The target was an XRE family transcriptional regulator from Eubacteriales, possibly a single domain of it.

Target sequence: MTEEEKRFHEKVAGRLFEMRDAAGMTQEKLAEKAGVQSNSIHRYEVADRKIGLYTAVKVADALNTTVERLIPEEYIHKTEKTDIEREAEDVFHQLSPEEQKMLLRQMKGLLAVPA

Starting antibody Fv, numbered sequentially along each chain: VH: DVQLQESGPSLVKPSQTLSLTCSVTGDSITFVLWSWIRKFPGNRLEYMGYVSQEGSVFYNPSLKSRISITRDTSKNQYYLDLNSVTTEDTATYYCANFLLLYWGQGTLVTVSA VL: DIVLTQSPATLSVTPGNSVSLSCRASQSNNGLPHWYQQKSHESPRLLIKADDTLMSGIPSRFSGSGSGTDFTLSINSVETEDFGMYFCQQLHDRWFTFGGGTKLEIK

Backbone model:
């Protein structure tokens, strides 16, 4: 396991702790609500066990939040769109559903492989 | 590598505020919780509190009326203010990350007249 | 609150002998203690995470064990560089708690 991956899980541990504390839950209560073993929350919060995606979803649900909130902010990207991409979205949203369907068909036609 | 360094005065008079700075390099303080710990002359360690990634704080109840932990994300520094100190606050003060894996070198602060 | 009680407060040992350091929690929790070493004029150093994970660079003569409320740090064949303070530590609920420490010194 790389040093970067170790630090990633250390940061997830801190976020999990902070969110559980904000929700007013003990580690035991969160484990029960998320359907995980009684010591699992503790092991995640001291970065002794890597939290898997399925478990992260169950834990986030138990905390009434999203998996994204468990991920360190430095790993969260908002998709950066070019100016043309942004303009295309604006135009697309101004079209009727029928016009949107027609435009999408035209765009797919540009991707067609010659026969 | 993550590195932490405490800075501040080594001598503070009773009733004044003890103010320390922790400078963090190798990571951003906005992504995890950051802690203050102190070690008394008898080698007893006391966890003082933390500031979270979102700027919220938690303080040891024994200190909560006197302690303030703040941060400046633009300088990648966080701070300890301990008000109304007495000689019983003489200790070596450490900054550390949430999991207490990365510690500063510690700074001895003596409270005396 | 969980109180961590370490014993003995001081342990004198001749290098080459083995020792065990005790940490007792006032109540059981789902967590296992971390063990720290602090030598004179140094910051604490994590030896063992969650009582069974030896940190990188720590000699294999160090090991942790225990369950429930009773935990032990074992050092097989103590070396002169091992003398110093040892602390157990747990995270519970909202903050970390440290034991009072055991001083390991030369006999």
């Amino acid at each position: 396991m790389t040093e970067e991956e170790k630090r990633f899980h250390e940061k997830v541990a801190g976020r999990l702790f902070e969110m559980r504390d904000a929700a007013g839950m003990t580690q035991e209560k969160l484990a029960e609500k998320a359907g995980v073993q009684s010591n699992s929350i503790h092991r995640y919060e001291v970065a002794d066990r890597k939290i898997g995606l399925y478990t992260a979803v169950k834990v986030a649900d138990a905390l009434n939040t999203t998996v994204e909130r468990l991920i360190p902010e430095e790993y969260i990207h908002k998709t950066e769109k070019t100016d043309i991409e942004r303009e295309a979205e604006d135009v697309f949203h101004q079209l009727s559903p029928e016009e949107q369907k027609m435009l999408l068909r035209q765009m797919k036609g540009l991707l067609a492989v010659p026969a | 590598d993550v590195q932490l360094q405490e800075s501040g005065p080594s001598l503070v008079k009773p009733s004044q505020t003890l103010s320390l700075t922790c400078s963090v390099t190798g990571d951003s303080i906005t992504f995890v919780l950051w802690s203050w710990i102190r070690k008394f002359p008898g080698n007893r360690l006391e966890y003082m509190g933390y500031v979270s990634q979102e700027g919220s704080v938690f303080y040891n109840p024994s200190l909560k009326s006197r302690i303030s932990i703040t941060r400046d994300t633009s300088k990648n520094q966080y701070y300890l203010d301990l008000n109304s100190v007495t000689t019983e606050d003489t200790a070596t003060y450490y900054c550390a990350n949430f999991l207490l894996l990365y510690w500063g070198q510690g700074t001895l602060v003596t409270v005396s007249a | 609150d969980i109180v961590l009680t370490q014993s003995p407060a001081t342990l004198s040992v001749t290098p080459g002998n083995s020792v065990s350091l005790s940490c007792r929690a006032s109540q059981s929790n789902n967590g296992l203690p971390h063990w720290y070493q602090q030598k004179s004029h140094e910051s604490p150093r994590l030896l063992i995470k969650a009582d069974d994970t030896l940190m990188s660079g720590i000699p294999s003569r160090f090991s942790g064990s225990g369950s429930g409320t009773d935990f032990t740090l074992s050092i097989n064949s103590v070396e002169t560089e091992d003398f110093g303070m040892y602390f157990c530590q747990q995270l519970h609920d909202r903050w970390f708690t440290f034991g009072g420490g055991t001083k390991l010194e030369i006999k």

All structures and binding outcomes here were predicted by a model, and none was measured experimentally.

## Step 1: Heavy 27 and light 49

Heavy D27G with light K49R was predicted to impair binding, and the starting design remained the running best. Heavy Asp27 in CDR-H1 had formed a salt bridge with target Lys11, though it lay near the like-charged Glu74. Light Lys49, a framework residue, had hydrogen-bonded to the target Ala47 backbone and rested against Asp48. Glycine cannot keep a salt bridge, but the mutant could not be placed reliably, so its contacts were unknown.

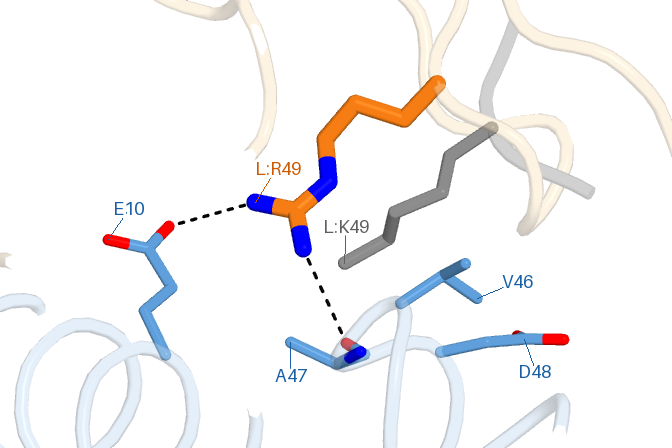
Light K49R near target Val46, Ala47 and Asp48, with the old side chain gray, the new one orange and target residues blue. In every panel, a dashed line is a polar contact in that particular model; the text follows the consensus of the predictions, so the two can differ.

## Step 2: Heavy 31 and 52, light 50

Heavy F31Y and S52N with light A50N were predicted to destabilize the complex and were dropped. Heavy Phe31 had lain against target Glu73 and Glu74, heavy Ser52 had hydrogen-bonded to Glu18, and light Ala50 had touched Asp48. The pose was again too uncertain to explain the loss.

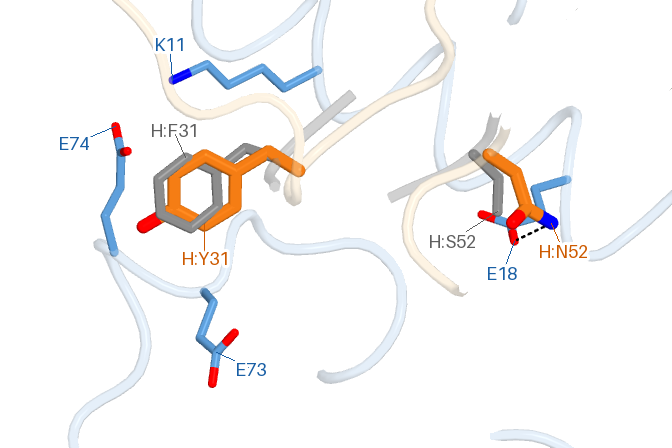
Heavy F31Y and S52N with target Lys11, Glu18, Glu73 and Glu74.

## Step 3: Heavy 31 and 53, light 91

Heavy F31R and Q53F with light L91S left predicted binding about the same, and the running best stood. Heavy Arg31 gained a salt bridge to target Glu74 but approached the positive Lys11. Heavy Phe53 exchanged glutamine's hydrogen bond to target Arg15 for packing on Arg15 and Glu18. Light Ser91 gave up leucine's contact with target Phe17. Gains and losses may have cancelled.

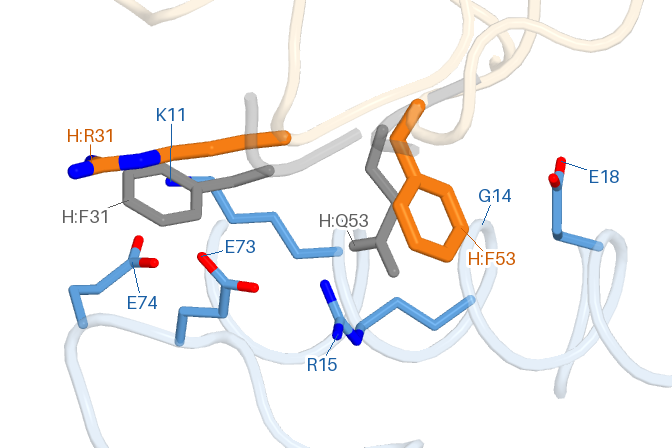
Heavy F31R and Q53F with target Lys11, Arg15, Glu18 and Glu74.

## Step 4: Heavy 52 and light 49

Heavy S52K and light K49N were predicted to impair binding and were not kept. They replaced the hydrogen-bond partners of target Glu18 and the Ala47 backbone. Lysine might seem a natural match for Glu18, but no dependable pose emerged to show whether they paired.

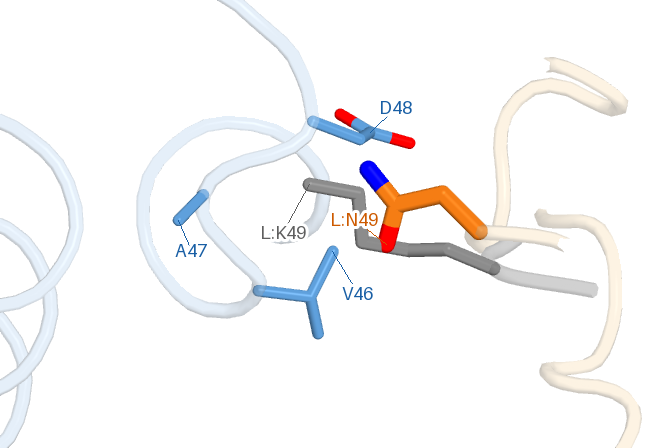
Light K49N with target Val46, Ala47 and Asp48.

## Step 5: Heavy 31, 32 and 101

Heavy F31T, V32D and L101N were predicted to improve binding greatly, giving a new running best. Heavy Thr31 hydrogen-bonded to target Lys11 while still touching Glu74. Heavy Asp32 formed a salt bridge with target Arg7, whereas valine had only packed against Lys11. In CDR-H3, heavy Asn101 replaced leucine's packing on target Glu10 with a hydrogen bond, as heavy Tyr102 lost its own bond there. Polar groups probably suited this charged helix better than hydrophobic ones, though the credit belonged to the set.

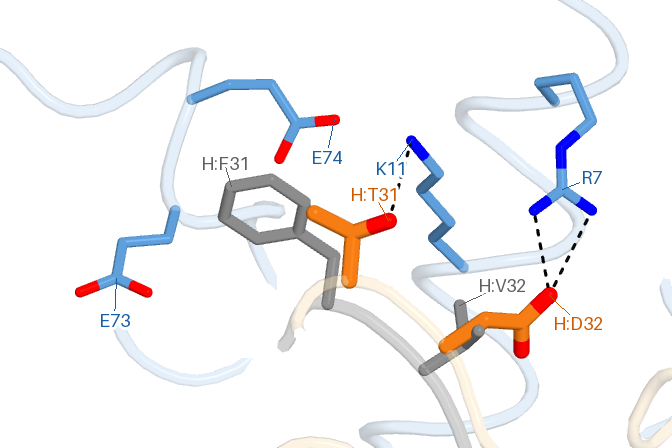
Heavy F31T and V32D with target Arg7, Lys11, Glu73 and Glu74.

## Step 6: Heavy 33 and 53, light 33

Heavy L33I and Q53F with light P33L were predicted to stabilize the complex and were carried forward. Heavy Ile33 sat against target Gly14, as leucine had. Heavy Phe53 covered target Gly14, Arg15 and Glu18, where glutamine had by then only packed on Arg15. Glycine leaves a helix surface open, which may have suited the flat ring. Light 33 made no lasting contact before or after, so any effect there was probably indirect.

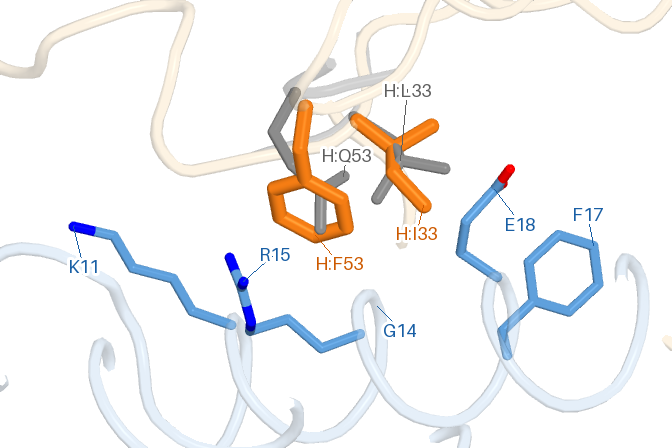
Heavy Q53F and L33I with target Gly14, Arg15, Phe17 and Glu18.

## Step 7: Heavy 102, light 30 and 94

Heavy Y102S with light N30F and R94V was predicted to impair binding, leaving the running best unchanged. Heavy Ser102 lost tyrosine's contact with target Arg7. Light Val94 still touched target Phe17 and Asp21 but lacked arginine's salt bridge to Asp21. These losses apparently outweighed light Phe30 settling onto target Ser38, Asn39 and His42, which asparagine had only grazed.

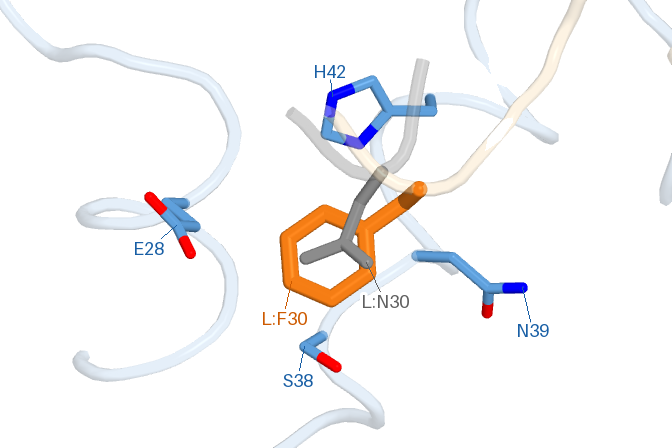
Light N30F with target Ser38, Asn39 and His42.

## Step 8: Heavy 98 and light 30

Heavy F98N and light N30Y were predicted to destabilize the complex and were discarded. Heavy Phe98 had covered target Gly14 and Phe17, whereas asparagine scarcely reached Gly14. Light Tyr30 added a hydrogen bond to the target Glu28 backbone and packed against Glu28 and Asn39. That peripheral gain seemed a poor exchange for central aromatic packing.

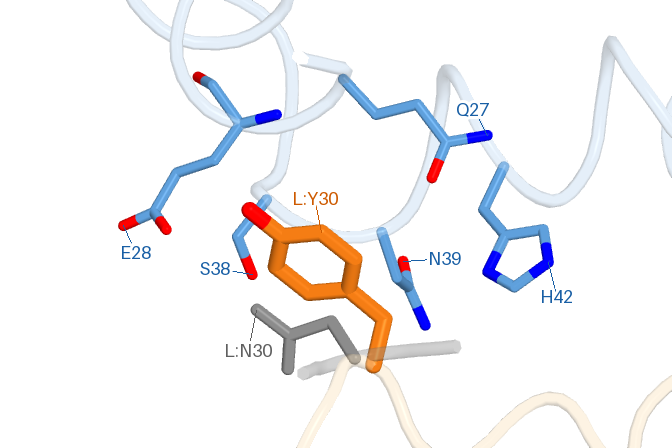
Light N30Y with target Glu28, Asn39 and His42.

## Step 9: Heavy 50 and 102, light 31

Predicted binding was impaired by heavy Y50F and Y102H with light G31N, so none was retained. Heavy Phe50 stayed on target Phe17 but lacked the hydroxyl that had bonded to Glu18. Heavy His102 lost the contact with target Arg7. Light Asn31 gained a hydrogen bond to target His42, which glycine had only brushed, but this apparently did not compensate.

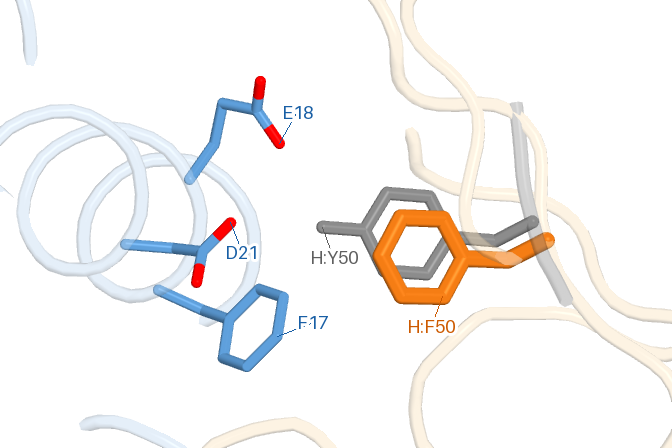
Heavy Y50F with target Phe17, Glu18 and Asp21.

## Step 10: Heavy 32 and 33, light 32

Heavy D32E and I33D with light L32M were predicted to destabilize the complex severely and were rejected. Heavy Glu32 preserved the salt bridge to target Arg7, and light Met32 kept target His42 while trading Arg43 for Val46. Heavy Asp33 was the likeliest culprit, since it replaced nonpolar packing on target Gly14 with a negative charge beside Glu18.

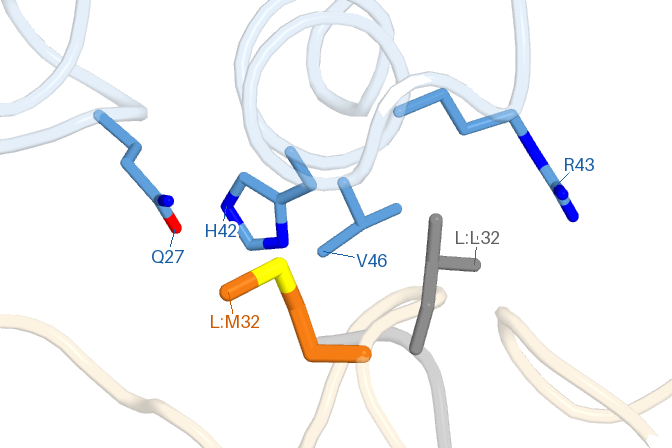
Light L32M with target His42, Arg43 and Val46.

## Step 11: Light 32, 53 and 93

Light L32F, T53Q and D93L were predicted to impair binding sharply, and the running best held. Light Phe32 kept leucine's contacts and added target Val46, but light Gln53 lost threonine's hydrogen bond to target Asp48. Light Leu93 gave up aspartate's salt bridge to target Arg20 and its hydrogen bonds with Arg20 and Gln27. The lost polar pairing plausibly drove the decline.

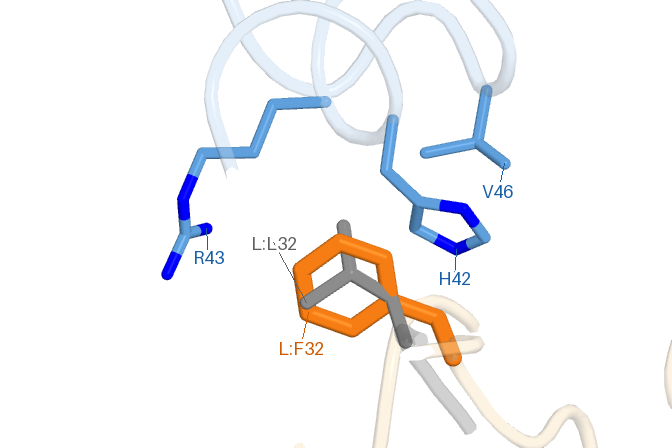
Light L32F with target His42, Arg43 and Val46.

## Step 12: Heavy 52 and 56

Heavy S52N and S56R were predicted to improve binding and became part of the running best. In CDR-H2, heavy Ser52 had come to make only slight contact with target Glu18, and the longer asparagine hydrogen-bonded and packed there. Heavy Arg56 lost serine's bond to Glu18 and found no stable partner, though its charge may have suited the acidic surroundings. Light Asp93 also lost hydrogen bonds. S52N had been in the unfavorable set of step 2, so that result had not been a verdict on each mutation.

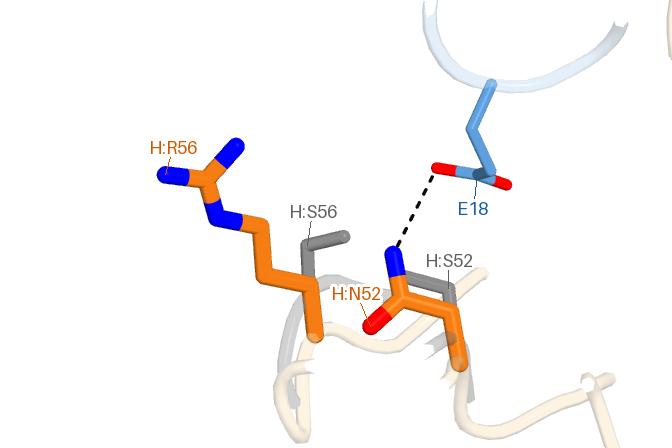
Heavy S52N and S56R with target Glu18.

## Step 13: Heavy 99, light 91 and 94

Heavy L99R with light L91K and R94M was predicted to destabilize the complex greatly and was set aside. Heavy Arg99 kept leucine's contacts with target Glu10 and Val46 and bonded to the Glu10 backbone. Light Lys91 replaced leucine against target Phe17, and light Met94 lost the salt bridge to Asp21. Placing charges against nonpolar residues while removing a paired charge was probably costly.

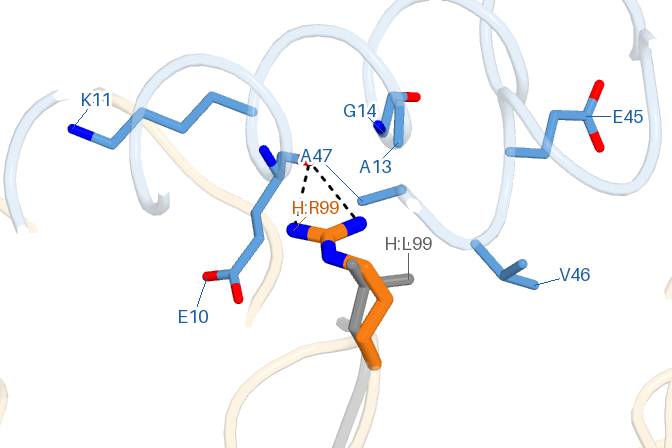
Heavy L99R with target Glu10, Ala13 and Val46.

## Step 14: Heavy 27 and 54

Heavy D27Y and E54N were predicted to impair binding and were not adopted. Heavy Asp27 had by then bridged target Arg7 and Lys11, whereas tyrosine merely leaned on Lys11, and heavy Thr31 lost its hydrogen bond there too. Heavy Asn54 bonded to target Glu18, where glutamate had only grazed Arg69. The salt bridges appeared to be worth more than that gain.

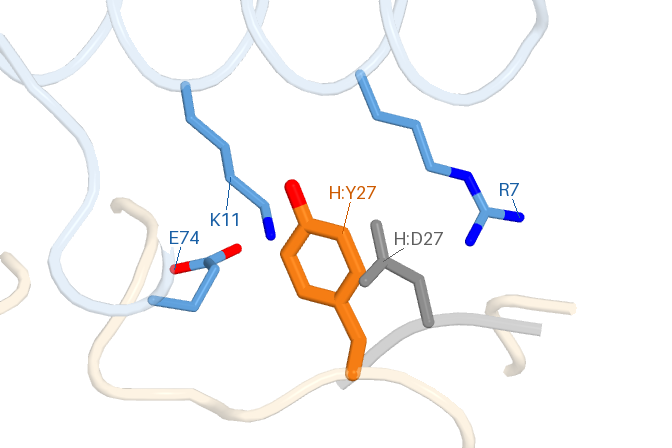
Heavy D27Y with target Arg7, Lys11 and Glu74.

## Step 15: Heavy 52 and 98, light 32

Heavy N52Q and F98W with light L32G were predicted to impair binding markedly and were dropped. Heavy Gln52 shifted its hydrogen bond from target Glu18 to Asp21, and heavy Tyr50 also lost hold of Glu18. Light Gly32 abandoned target His42 and Arg43. Heavy Trp98 extended phenylalanine's packing to target Ala13 and Glu45, but the larger ring either fitted poorly or could not offset those losses.

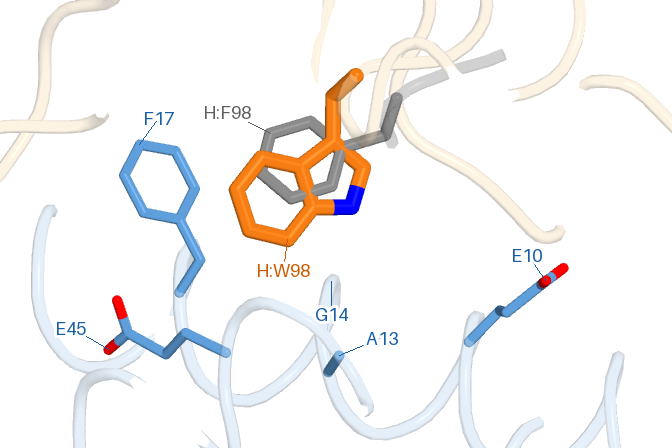
Heavy F98W with target Ala13, Gly14, Phe17 and Glu45.

## Step 16: Heavy 31 and 50, light 30

Heavy T31D and Y50G with light N30Q were predicted to destabilize the complex strongly, so the running best stayed. Heavy Asp31 lost threonine's bond to target Lys11 and gained a salt bridge to Arg15 and a bond to the Glu73 backbone, but sat near the negative Glu74. Light Gln30 made a backbone hydrogen bond to target His42. Heavy Gly50 lost all of tyrosine's contact with target Phe17 and Glu18, probably the greatest cost.

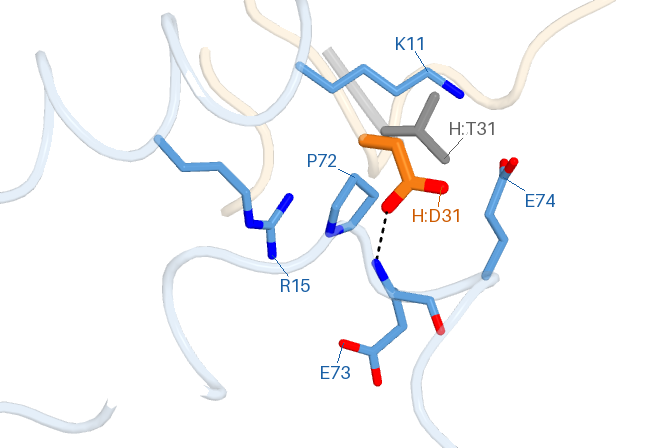
Heavy T31D with target Lys11, Arg15, Glu73 and Glu74.

## Step 17: Heavy 33, 50 and 102

Heavy I33L, Y50S and Y102R were predicted to impair binding and were not kept. Heavy Leu33 retained target Gly14 but lost Glu18, and heavy Ser50 reached neither Phe17 nor Glu18. Heavy Arg102 exchanged tyrosine's hydrogen bond to target Lys6 for salt bridges with Glu3 and Glu10, which seemingly could not repay the central losses.

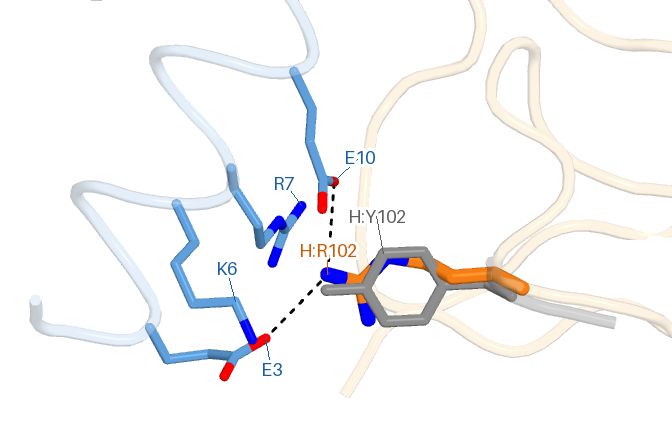
Heavy Y102R with target Glu3, Lys6, Arg7 and Glu10.

## What the predictions favored

The best design overall came from step 12. It carried heavy F31T, V32D, L33I, S52N, Q53F, S56R and L101N with light P33L, and was predicted to bind far better than the start, with a confidently modelled interface.

Final sequence: VH: DVQLQESGPSLVKPSQTLSLTCSVTGDSITTDIWSWIRKFPGNRLEYMGYVNFEGRVFYNPSLKSRISITRDTSKNQYYLDLNSVTTEDTATYYCANFLLNYWGQGTLVTVSA VL: DIVLTQSPATLSVTPGNSVSLSCRASQSNNGLLHWYQQKSHESPRLLIKADDTLMSGIPSRFSGSGSGTDFTLSINSVETEDFGMYFCQQLHDRWFTFGGGTKLEIK

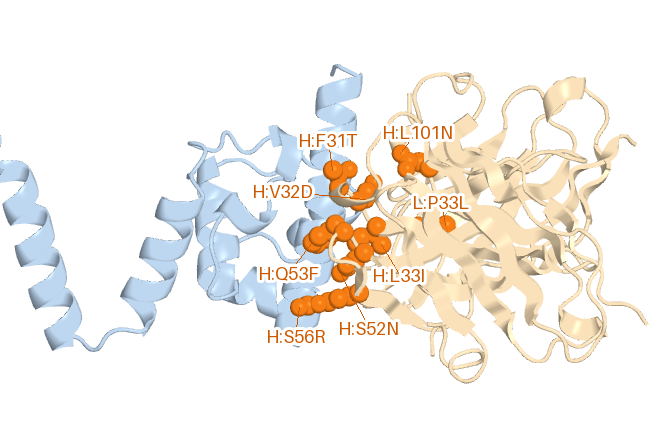
The final complex, with the target pale blue, the binder pale orange and side chains that differ from the start as orange spheres.

Because mutations always came in groups, preferences at single positions remained inferences. Around target Gly14, Phe17 and Val46, the predictions favored hydrophobic cover from heavy Ile33, Phe53, Phe98 and Leu99 and light Leu91. Heavy Tyr50 offered both a ring for target Phe17 and a hydroxyl for Glu18, which heavy Asn52 also bonded.

Around that center, they favored matched polar groups: heavy Asp27, Thr31 and Asp32 toward target Arg7 and Lys11, heavy Asn101 toward Glu10, and light Arg94 toward Asp21. Light Lys49 and Thr53 held the target loop at Ala47 and Asp48, and light Leu32 covered His42 and Arg43.

They disfavored sets that put an acid at heavy 33, added charges at heavy 99 and light 91, shrank heavy Tyr50 or Phe98, or removed the charge from heavy 27 or light 93 or 94. New contacts at light 30 or 31 never made up for the losses that came with them.